The target is an archaeal DUF4365 domain-containing protein, or possibly one domain of it. Its binding site combines a strand near the end of the chain with neighboring helices and loops.

Target sequence: MKLLDLIHVNANDVKDLNEYESARLLDKLFRYEFENNSLEVSCLTFSSDPKIKDQGIDAVITKALPTGLNILPAGISIFQFKASKQVFNVKKEFCKKSLANNEWYLKPLLKEFLEKGATYVLINTREVWNYAQKEDRKKKIKNELNKIDNELEFPIEIYTAEKFRRNILK

The starting design is a 63-residue minibinder: GRVEAIKPITVDVDALENDPETQARVERKIRKGIARAEREGLDLDIVLIYDDDRVNIYAFLED

Computed backbone of the complex, before any changes:
Amino acid sequence: MKLLDLIHVNANDVKDLNEYESARLLDKLFRYEFENNSLEVSCLTFSSDPKIKDQGIDAVITKALPTGLNILPAGISIFQFKASKQVFNVKKEFCKKSLANNEWYLKPLLKEFLEKGATYVLINTREVWNYAQKEDRKKKIKNELNKIDNELEFPIEIYTAEKFRRNILK
Amino acid sequence: GRVEAIKPITVDVDALENDPETQARVERKIRKGIARAEREGLDLDIVLIYDDDRVNIYAFLED
């Protein structure tokens, strides 16, 4: 088997990675992009703490990137990582339920970044969605959130498993 | 840890699939990464990220 066939044609999809493996891969890729472009790594924060994951943020870029870098949009960004084919539940991912009045509200940290103009980036390494499926998902997210906060508007990017190929040579 | 084995490679997907000069250039760079991984006793983790008609190729040393 030729080397290029191994790395390009016969590389494994990332679909078999679990959530932790996927997050580790994305951590490596994000940090490398920052280093390769001489960006300040302190602006990139990954949440490995389960308590921060409940805030709907797995990674954040807190200082605006001057230009997009592949899966990293220009500007500030928040990221949510998934390695699951489970139905994406917008309320579960973006919201909390108030104990005081039993109503849904946006997770405070997520809302803060979105109001600052952050791009919300969903990366699901288990799914394979075409363009129309991704656009439908963005529309569903916006429609569901507008029921809770009708003035909230933010860009959404979605990347799925077909965006990546991987091979580990031993 | 995480150590980059080669500088990233950006090429057209069509060229990677069909252009012998591009293929040879990419192969030579990956083989440098393989040689480095062998010298250090580490695995080589190769990742491709597709961006429209281009692909970015990364290689990391994996302990």
């Amino acid at each position: 088997m030729k080397l290029l066939d191994l790395i390009h044609v016969n590389a494994n999809d990332v679909k078999d990675l679990n959530e932790y493996e996927s997050a580790r891969l994305l951590d490596k890729l994000f940090r490398y992009e920052f280093e390769n472009n001489s960006l300040e790594v302190s602006c990139l924060t990954f949440s490995s703490d389960p308590k921060i994951k409940d805030q709907g943020i797995d990674a954040v870029i807190t200082k605006a990137l001057p230009t997009g870098l592949n899966i990293l949009p220009a500007g500030i960004s928040i990221f949510q990582f998934k390695a699951s084919k489970q139905v994406f539940n917008v309320k579960k991912e973006f919201c909390k339920k108030s104990l005081a009045n039993n109503e849904w509200y946006l997770k405070p940290l997520l809302k803060e970044f979105l109001e600052k103009g952050a791009t919300y980036v969903l990366i699901n390494t288990r799914e394979v969605w075409n363009y129309a499926q991704k656009e439908d998902r963005k529309k569903k997210i916006k429609n569901e959130l507008n029921k809770i906060d009708n003035e909230l508007e933010f860009p959404i990017e979605i990347y799925t498993a077909e965006k990546f190929r991987r091979n580990i040579l031993k | 840890g995480r150590v980059e084995a080669i500088k990233p490679i950006t090429v057209d997907v069509d060229a990677l699939e069909n252009d012998p000069e591009t293929q040879a250039r990419v192969e030579r760079k990956i083989r440098k990464g393989i040689a480095r991984a062998e010298r250090e006793g580490l695995d080589l983790d190769i990742v491709l990220i597709y961006d429209d008609d281009r692909v970015n190729i990364y290689a990391f040393l994996e302990d």

The binder's third strand pairs with the target's strand at K163 to L169, while its fourth strand and helices meet the target's helices. All structures and binding effects here are model predictions, not experimental findings. Every change is made to the binder, and each mutant is compared with the baseline, the best design so far.

## E27T

Q: Binder E27, in the second helix, rests against target L3. What happens with the shorter, uncharged side chain of E27T?

A: The change is predicted to be neutral, and the baseline stays. T27 still touches target L3, which suggests that this contact needs neither glutamate's length nor its charge.

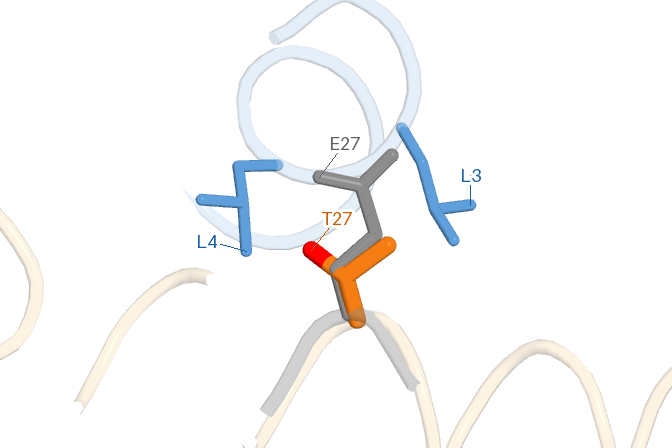
E27T beside target L3 and L4, with the old side chain in gray, the new one in orange and target residues in blue. Only one of the repeated predictions is pictured each time, with dashes for its possible hydrogen bonds; a bond that most other predictions lack is treated as absent in the text.

## D43I

Q: Binder D43, in the third strand, lies against target I168 and K170. How does the hydrophobic replacement D43I fare?

A: Predicted affinity increases, and D43I joins the baseline. I43 packs against target K170, perhaps favoring the nonpolar stem of the lysine, but gives up I168. Elsewhere, binder A5 replaces E4 against target Y32, so the gain may not be purely local.

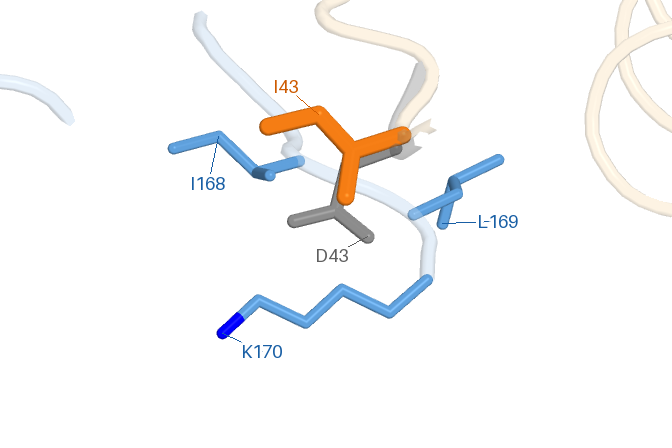
D43I with target I168, L169 and K170.

## I49V

Q: Further along that strand, binder I49 touches target L29, N70, I71, K163 and F164. What does removing one carbon with I49V do?

A: It is predicted to stabilize the complex and is carried forward. V49 keeps target L29, K163 and F164 but no longer packs against N70 and I71. Valine suits a strand as isoleucine does, and its smaller size may fit this crowded spot more comfortably.

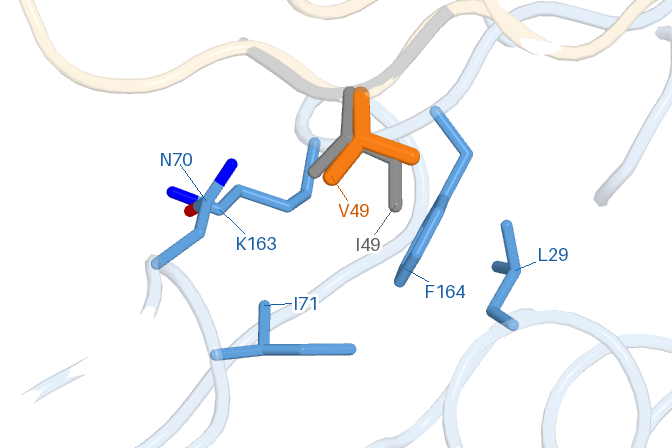
I49V among target L29, N70, I71, K163 and F164.

## D45Y

Q: Binder D45, also in the third strand, forms salt bridges with target K28 and R166. What follows when D45Y puts an aromatic ring there?

A: Predicted affinity falls sharply, so D45 stays. Y45 packs against target I168, and binder I6 and K7 gain backbone hydrogen bonds to target Y32, but the salt bridges are gone. A negative charge between these basic target residues appears to be worth much more than the new contacts.

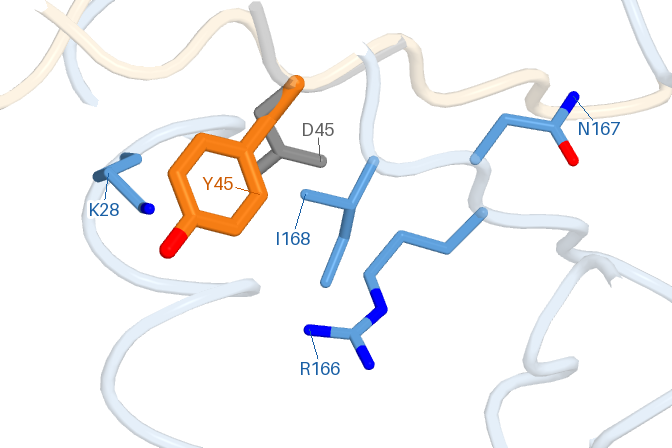
D45Y with target K28, R166, N167 and I168.

## L44Q and V47T

Q: In the third strand, binder L44 packs against target L169 and shares a backbone hydrogen bond with it, while binder V47 touches target L25 and L29. What if L44Q and V47T make both polar?

A: The pair is predicted to be strongly deleterious and is dropped. The mutant cannot be placed on the target with confidence, so its contacts are unknown. Polar groups facing leucines would plausibly shed water without finding new partners, but neither change can be blamed individually.

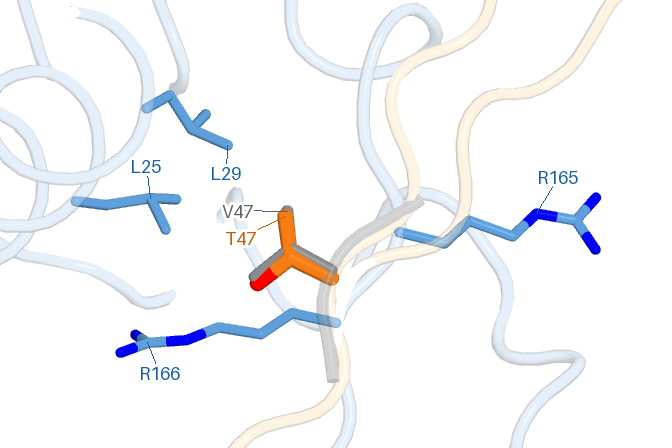
V47T, with the mutant laid onto the earlier design's pose, near target L25, L29, R165 and R166.

## I43D and D45E

Q: Binder I43 touches target K170, and binder D45 bridges target K28 and R166. What comes of restoring aspartate with I43D while lengthening the other acid with D45E?

A: Predicted affinity is about the same, and the baseline is unchanged. E45 keeps the salt bridges and packs against target R166 and I168, while D43 touches I168 and K170. Position 45 seems to accept either acid. Since isoleucine was favored at 43 earlier, the changes may offset each other, though D45E is not tested alone.

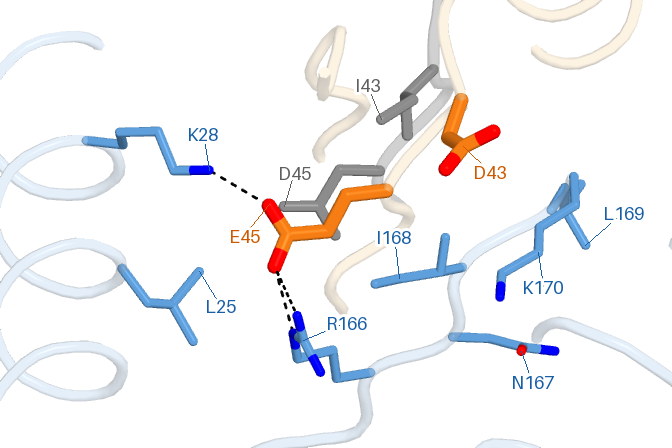
I43D and D45E near target K28, R166, I168 and K170.

## K29F and I34V

Q: In the second helix, binder K29 has no lasting contact with the target, while binder I34 packs against target L3 and L169. How do K29F and I34V fare together?

A: They are predicted to be beneficial, and both enter the baseline. F29 makes no lasting target contact either, and V34 only grazes target L6 and L169. Nearby, binder L48 gains contact with target I7, and binder I46 loses target L169. The helix may settle differently, but the contacts neither explain the gain clearly nor show which change supplies it.

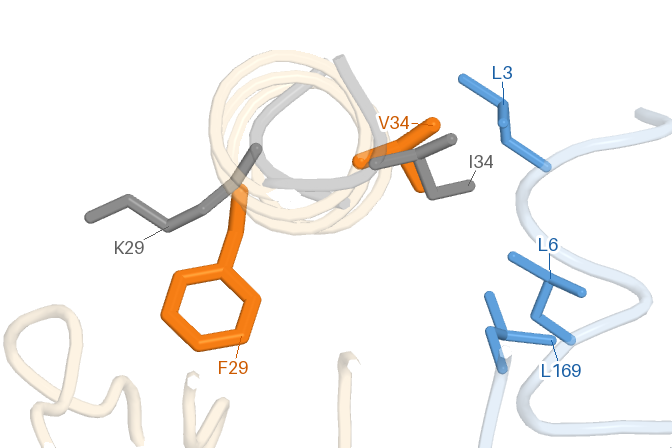
K29F and I34V, shown with target L3, L6 and L169.

## Y58T

Q: Binder Y58, in the fourth strand, packs against target L29 and Y32 and hydrogen bonds to target E33. What is the effect of Y58T, which offers a hydroxyl on a much smaller side chain?

A: Predicted affinity decreases, and Y58 is retained. T58 has no consistent contact with the target, and binder V49 and N56 lose their hydrogen bonds to target N70. The ring probably supplies both a packing surface and the reach to bring a hydroxyl to E33.

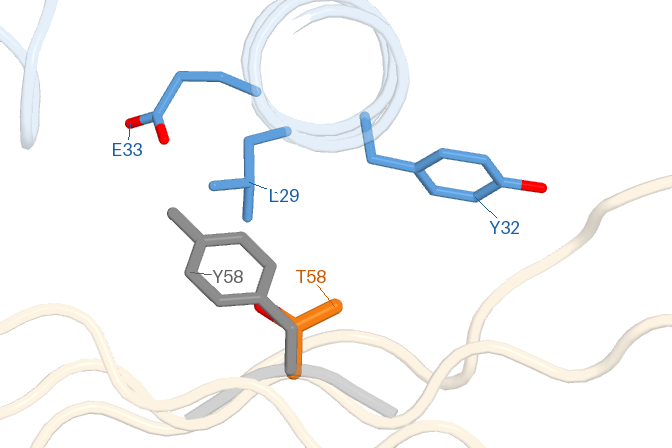
Y58T facing target L29, Y32 and E33.

## I43N and N56L

Q: In the current baseline, binder I43 only brushes target I168, L169 and K170, and binder N56, in the fourth strand, hydrogen bonds to target N70. What results from I43N with N56L?

A: The mutant is predicted to destabilize the complex greatly and is set aside. N43 packs against target K170, while L56 makes only glancing contact with target E33 and N70. Leucine's side chain cannot hydrogen bond, and binder V49 also loses its backbone bond to N70. These losses may contribute, but their cost cannot be separated from that of I43N.

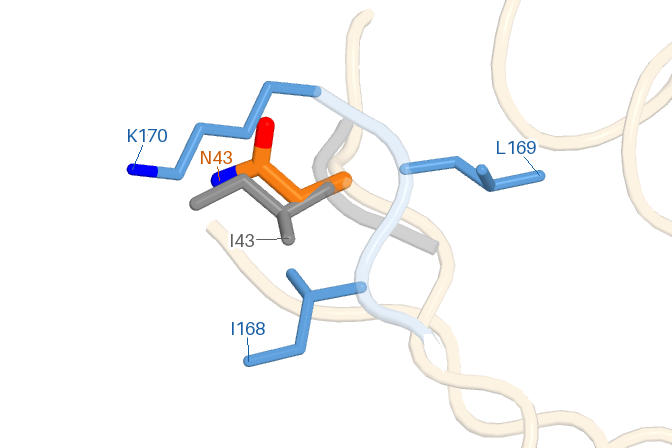
I43N next to target I168, L169 and K170.

## L48R and Y50R

Q: Binder L48 packs against target I7 and R165, and binder Y50 also lies against R165. Their backbones pair with target R165 and K163, respectively. What happens with L48R and Y50R?

A: Predicted affinity falls, and neither is kept. The strand pairing survives, R48 hydrogen bonds to the backbone of target I7, and position 50 gains a backbone bond to target N70. However, binder L16 and position 48 stop packing against target I7, and binder D51 loses its salt bridge to target K163. Added positive charge probably suits this basic strand poorly.

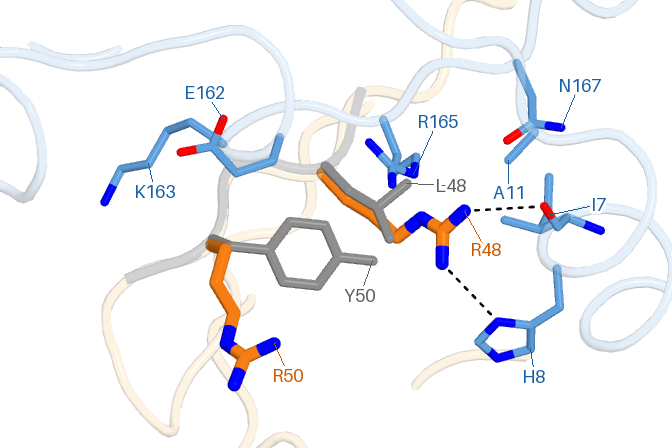
L48R and Y50R near target I7, H8, K163 and R165.

## I43T and L48E

Q: Binder I43 lightly touches target I168 to K170, and binder L48 lies against target I7 and R165. How does the binder respond to I43T combined with the negative charge of L48E?

A: The combination is predicted to be deleterious, so the baseline holds. T43 skims target I168 and L169. E48 keeps leucine's partners and adds target H8, but forms no salt bridge with R165. An unpaired charge beside target I7 may be costly, although I43T and lost hydrogen bonds to target N70 could also matter.

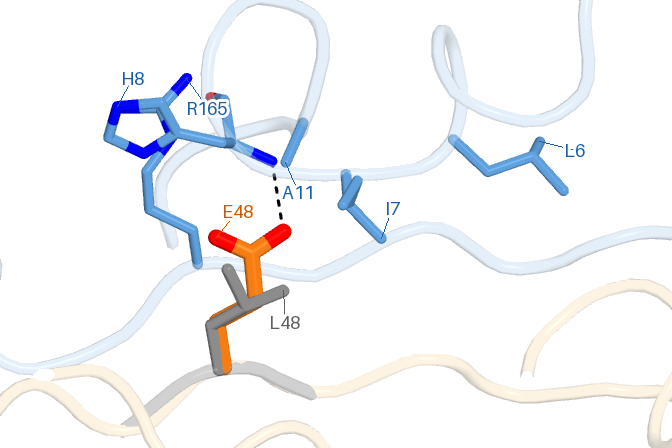
L48E with target L6, I7, H8, A11 and R165.

## Y50L and E62D

Q: Binder Y50 rests against target R165, and binder E62, in the fourth strand, forms a salt bridge with target K28. What do the smaller side chains of Y50L and E62D bring?

A: Predicted affinity decreases steeply, and both are discarded. D62 keeps the salt bridge. L50 keeps the backbone bonds to target K163 but packs against that residue instead of R165. Losing the ring against arginine is a plausible cause, though the shorter acid may share the cost.

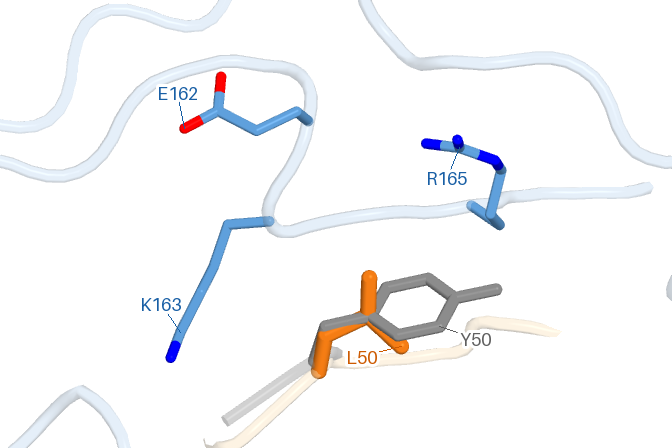
Y50L beside target E162, K163 and R165.

## L48R

Q: Binder L48 sits against target I7 and R165. What does L48R do on its own, with Y50 in place?

A: It is predicted to destabilize the complex, and leucine stays. R48 still pairs with and packs against target R165 but leaves I7. Binder L16, V26 and I46 also lose contact with target I7, L4 and L6, respectively. Together with the glutamate mutant, this suggests that the spot favors a hydrophobic side chain over either charge.

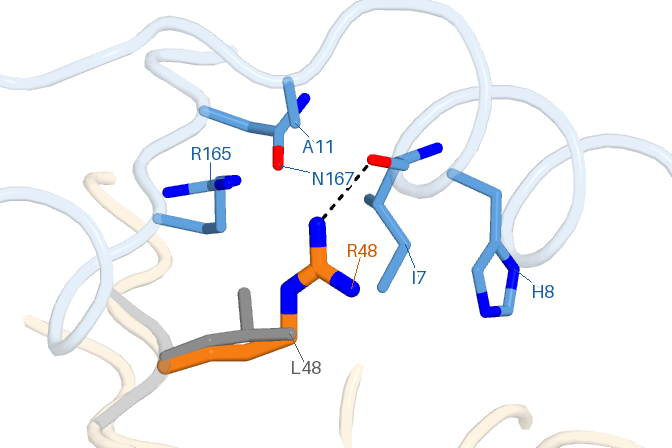
L48R with target I7, H8, A11, R165 and N167.

## I43Q

Q: Binder I43 makes only light contact with target I168, L169 and K170. How does the longer, polar side chain of I43Q compare?

A: Predicted affinity falls, so I43 remains. Q43 packs against target I168, while binder I46 and L48 lose packing with target L6 and R165. Isoleucine's own contacts are too faint to explain the preference. It may help by favoring the strand shape that positions its neighbors.

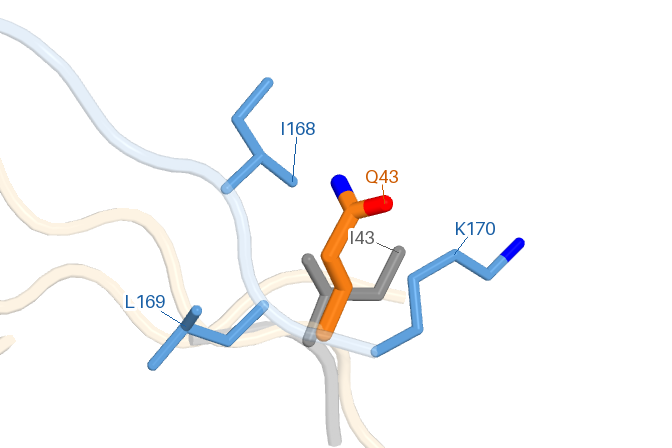
I43Q alongside target I168, L169 and K170.

## D51H

Q: Binder D51, in the third strand, touches target N70 and forms a salt bridge with target K163. What is the result of D51H?

A: The change is predicted to be deleterious and is not adopted. H51 hydrogen bonds to target K163 but no longer packs against N70, and binder N56 loses its bond to N70 too. A largely uncharged histidine probably cannot replace the acid's attraction to lysine.

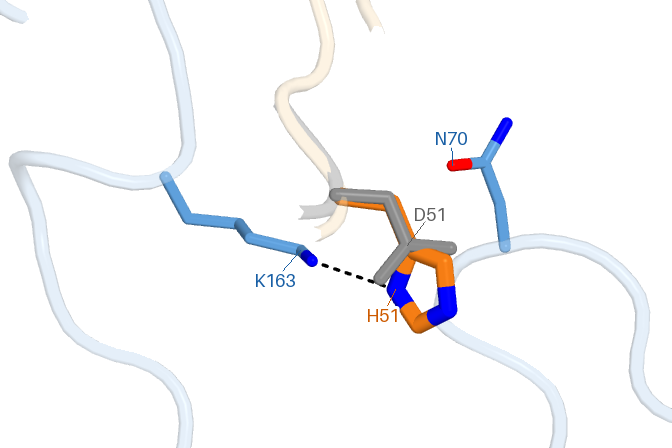
D51H with target N70 and K163.

## Y50F

Q: Binder Y50 packs against target R165 and makes backbone hydrogen bonds with target K163. What happens when Y50F removes only its hydroxyl?

A: Predicted affinity decreases, and tyrosine is kept. F50 preserves the same contacts, so they do not explain the decline. More distantly, binder L16 loses target H8 and binder I46 loses target L6. Because arginine and leucine also appear at 50 in mutants with lower predicted affinity, the whole tyrosine side chain seems preferred.

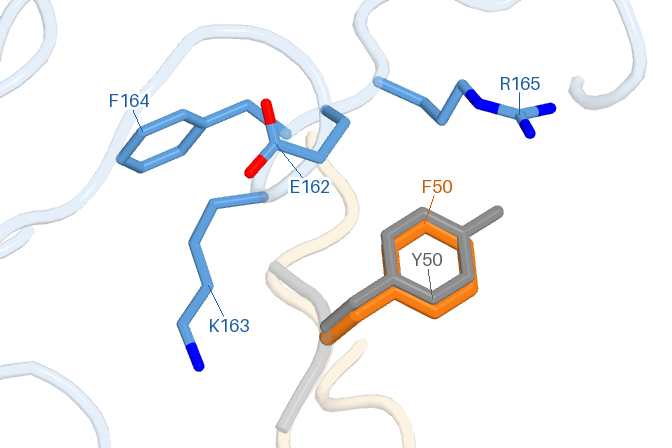
Y50F near target E162, K163, F164 and R165.

## F60A

Q: Binder F60, in the fourth strand, lies against target K28, L29 and Y32. How does trimming it to a methyl group with F60A turn out?

A: F60A is predicted to be highly deleterious, and the baseline keeps F60. A60 touches only target Y32. Removing the ring likely leaves a gap over L29 and the nonpolar stem of K28 on the target helix.

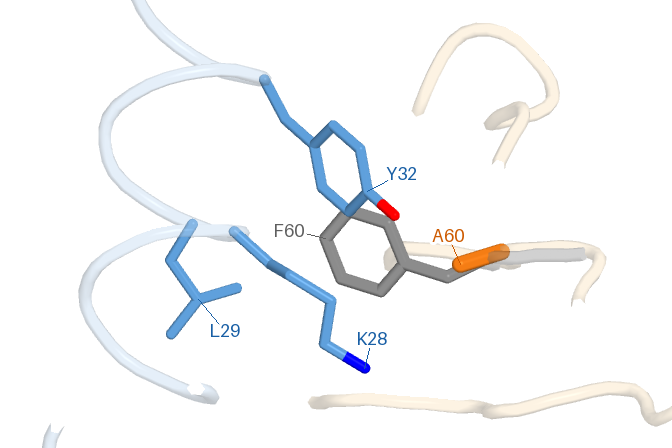
F60A facing target K28, L29 and Y32.

## L16Y

Q: Binder L16, in the first helix, packs against target I7 and H8. What does the larger side chain of L16Y do?

A: Predicted affinity falls by a large margin, so L16 stays. Y16 packs against target H8 and hydrogen bonds to it, but leaves I7. Binder L48 also loses target I7, and binder I46 loses target L6. The bulky ring probably disturbs this hydrophobic cluster more than its hydrogen bond can repay.

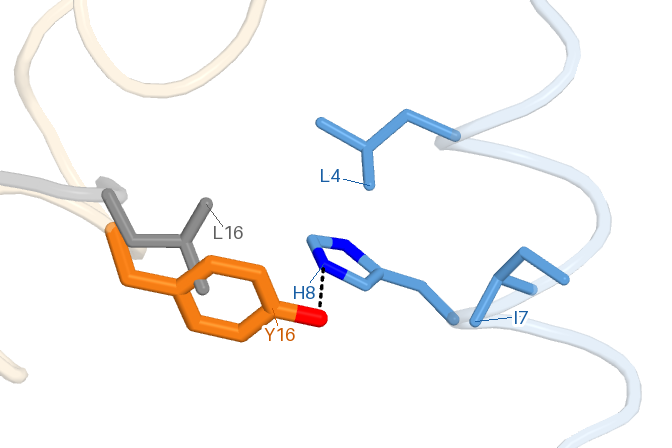
L16Y with target L4, I7 and H8.

## What this target wants

The best design carries K29F, I34V, D43I and I49V. It has a confidently modelled interface and a much higher predicted affinity than the starting design.

Final sequence: GRVEAIKPITVDVDALENDPETQARVERFIRKGVARAEREGLILDIVLVYDDDRVNIYAFLED

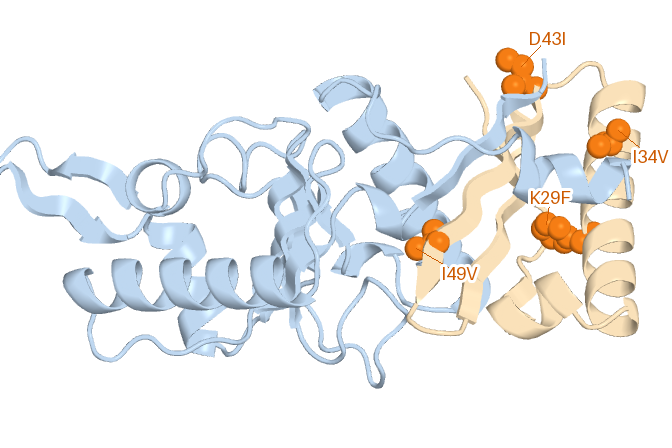
The final complex, with the target in pale blue, the binder in pale orange and side chains that differ from the start as orange spheres.

The predictions favor a binder strand whose backbone at 44, 46, 48 and 50 pairs with target L169, N167, R165 and K163. Along it, they favor isoleucine at 43, compact valine at 49 and tyrosine at 50. Hydrophobic binder L44 and V47 appear important, though they are tested only together, as are the favored F29 and V34.

The target's helices are best served by binder Y58 and F60 over target L29 and Y32, and by binder L16 and L48 against target I7. For the target's basic residues, the predictions favor an acid at binder 45 facing K28 and R166, and aspartate at 51 facing K163. Binder E62 and N56 add polar links to target K28 and N70, although neither is tested alone.

The predictions argue against removing the charge at 45 or 51, shrinking the rings at 58 or 60, putting a charge at 48, or replacing leucine with tyrosine at 16. In these models, a new hydrogen bond generally does not make up for lost hydrophobic packing or a lost salt bridge.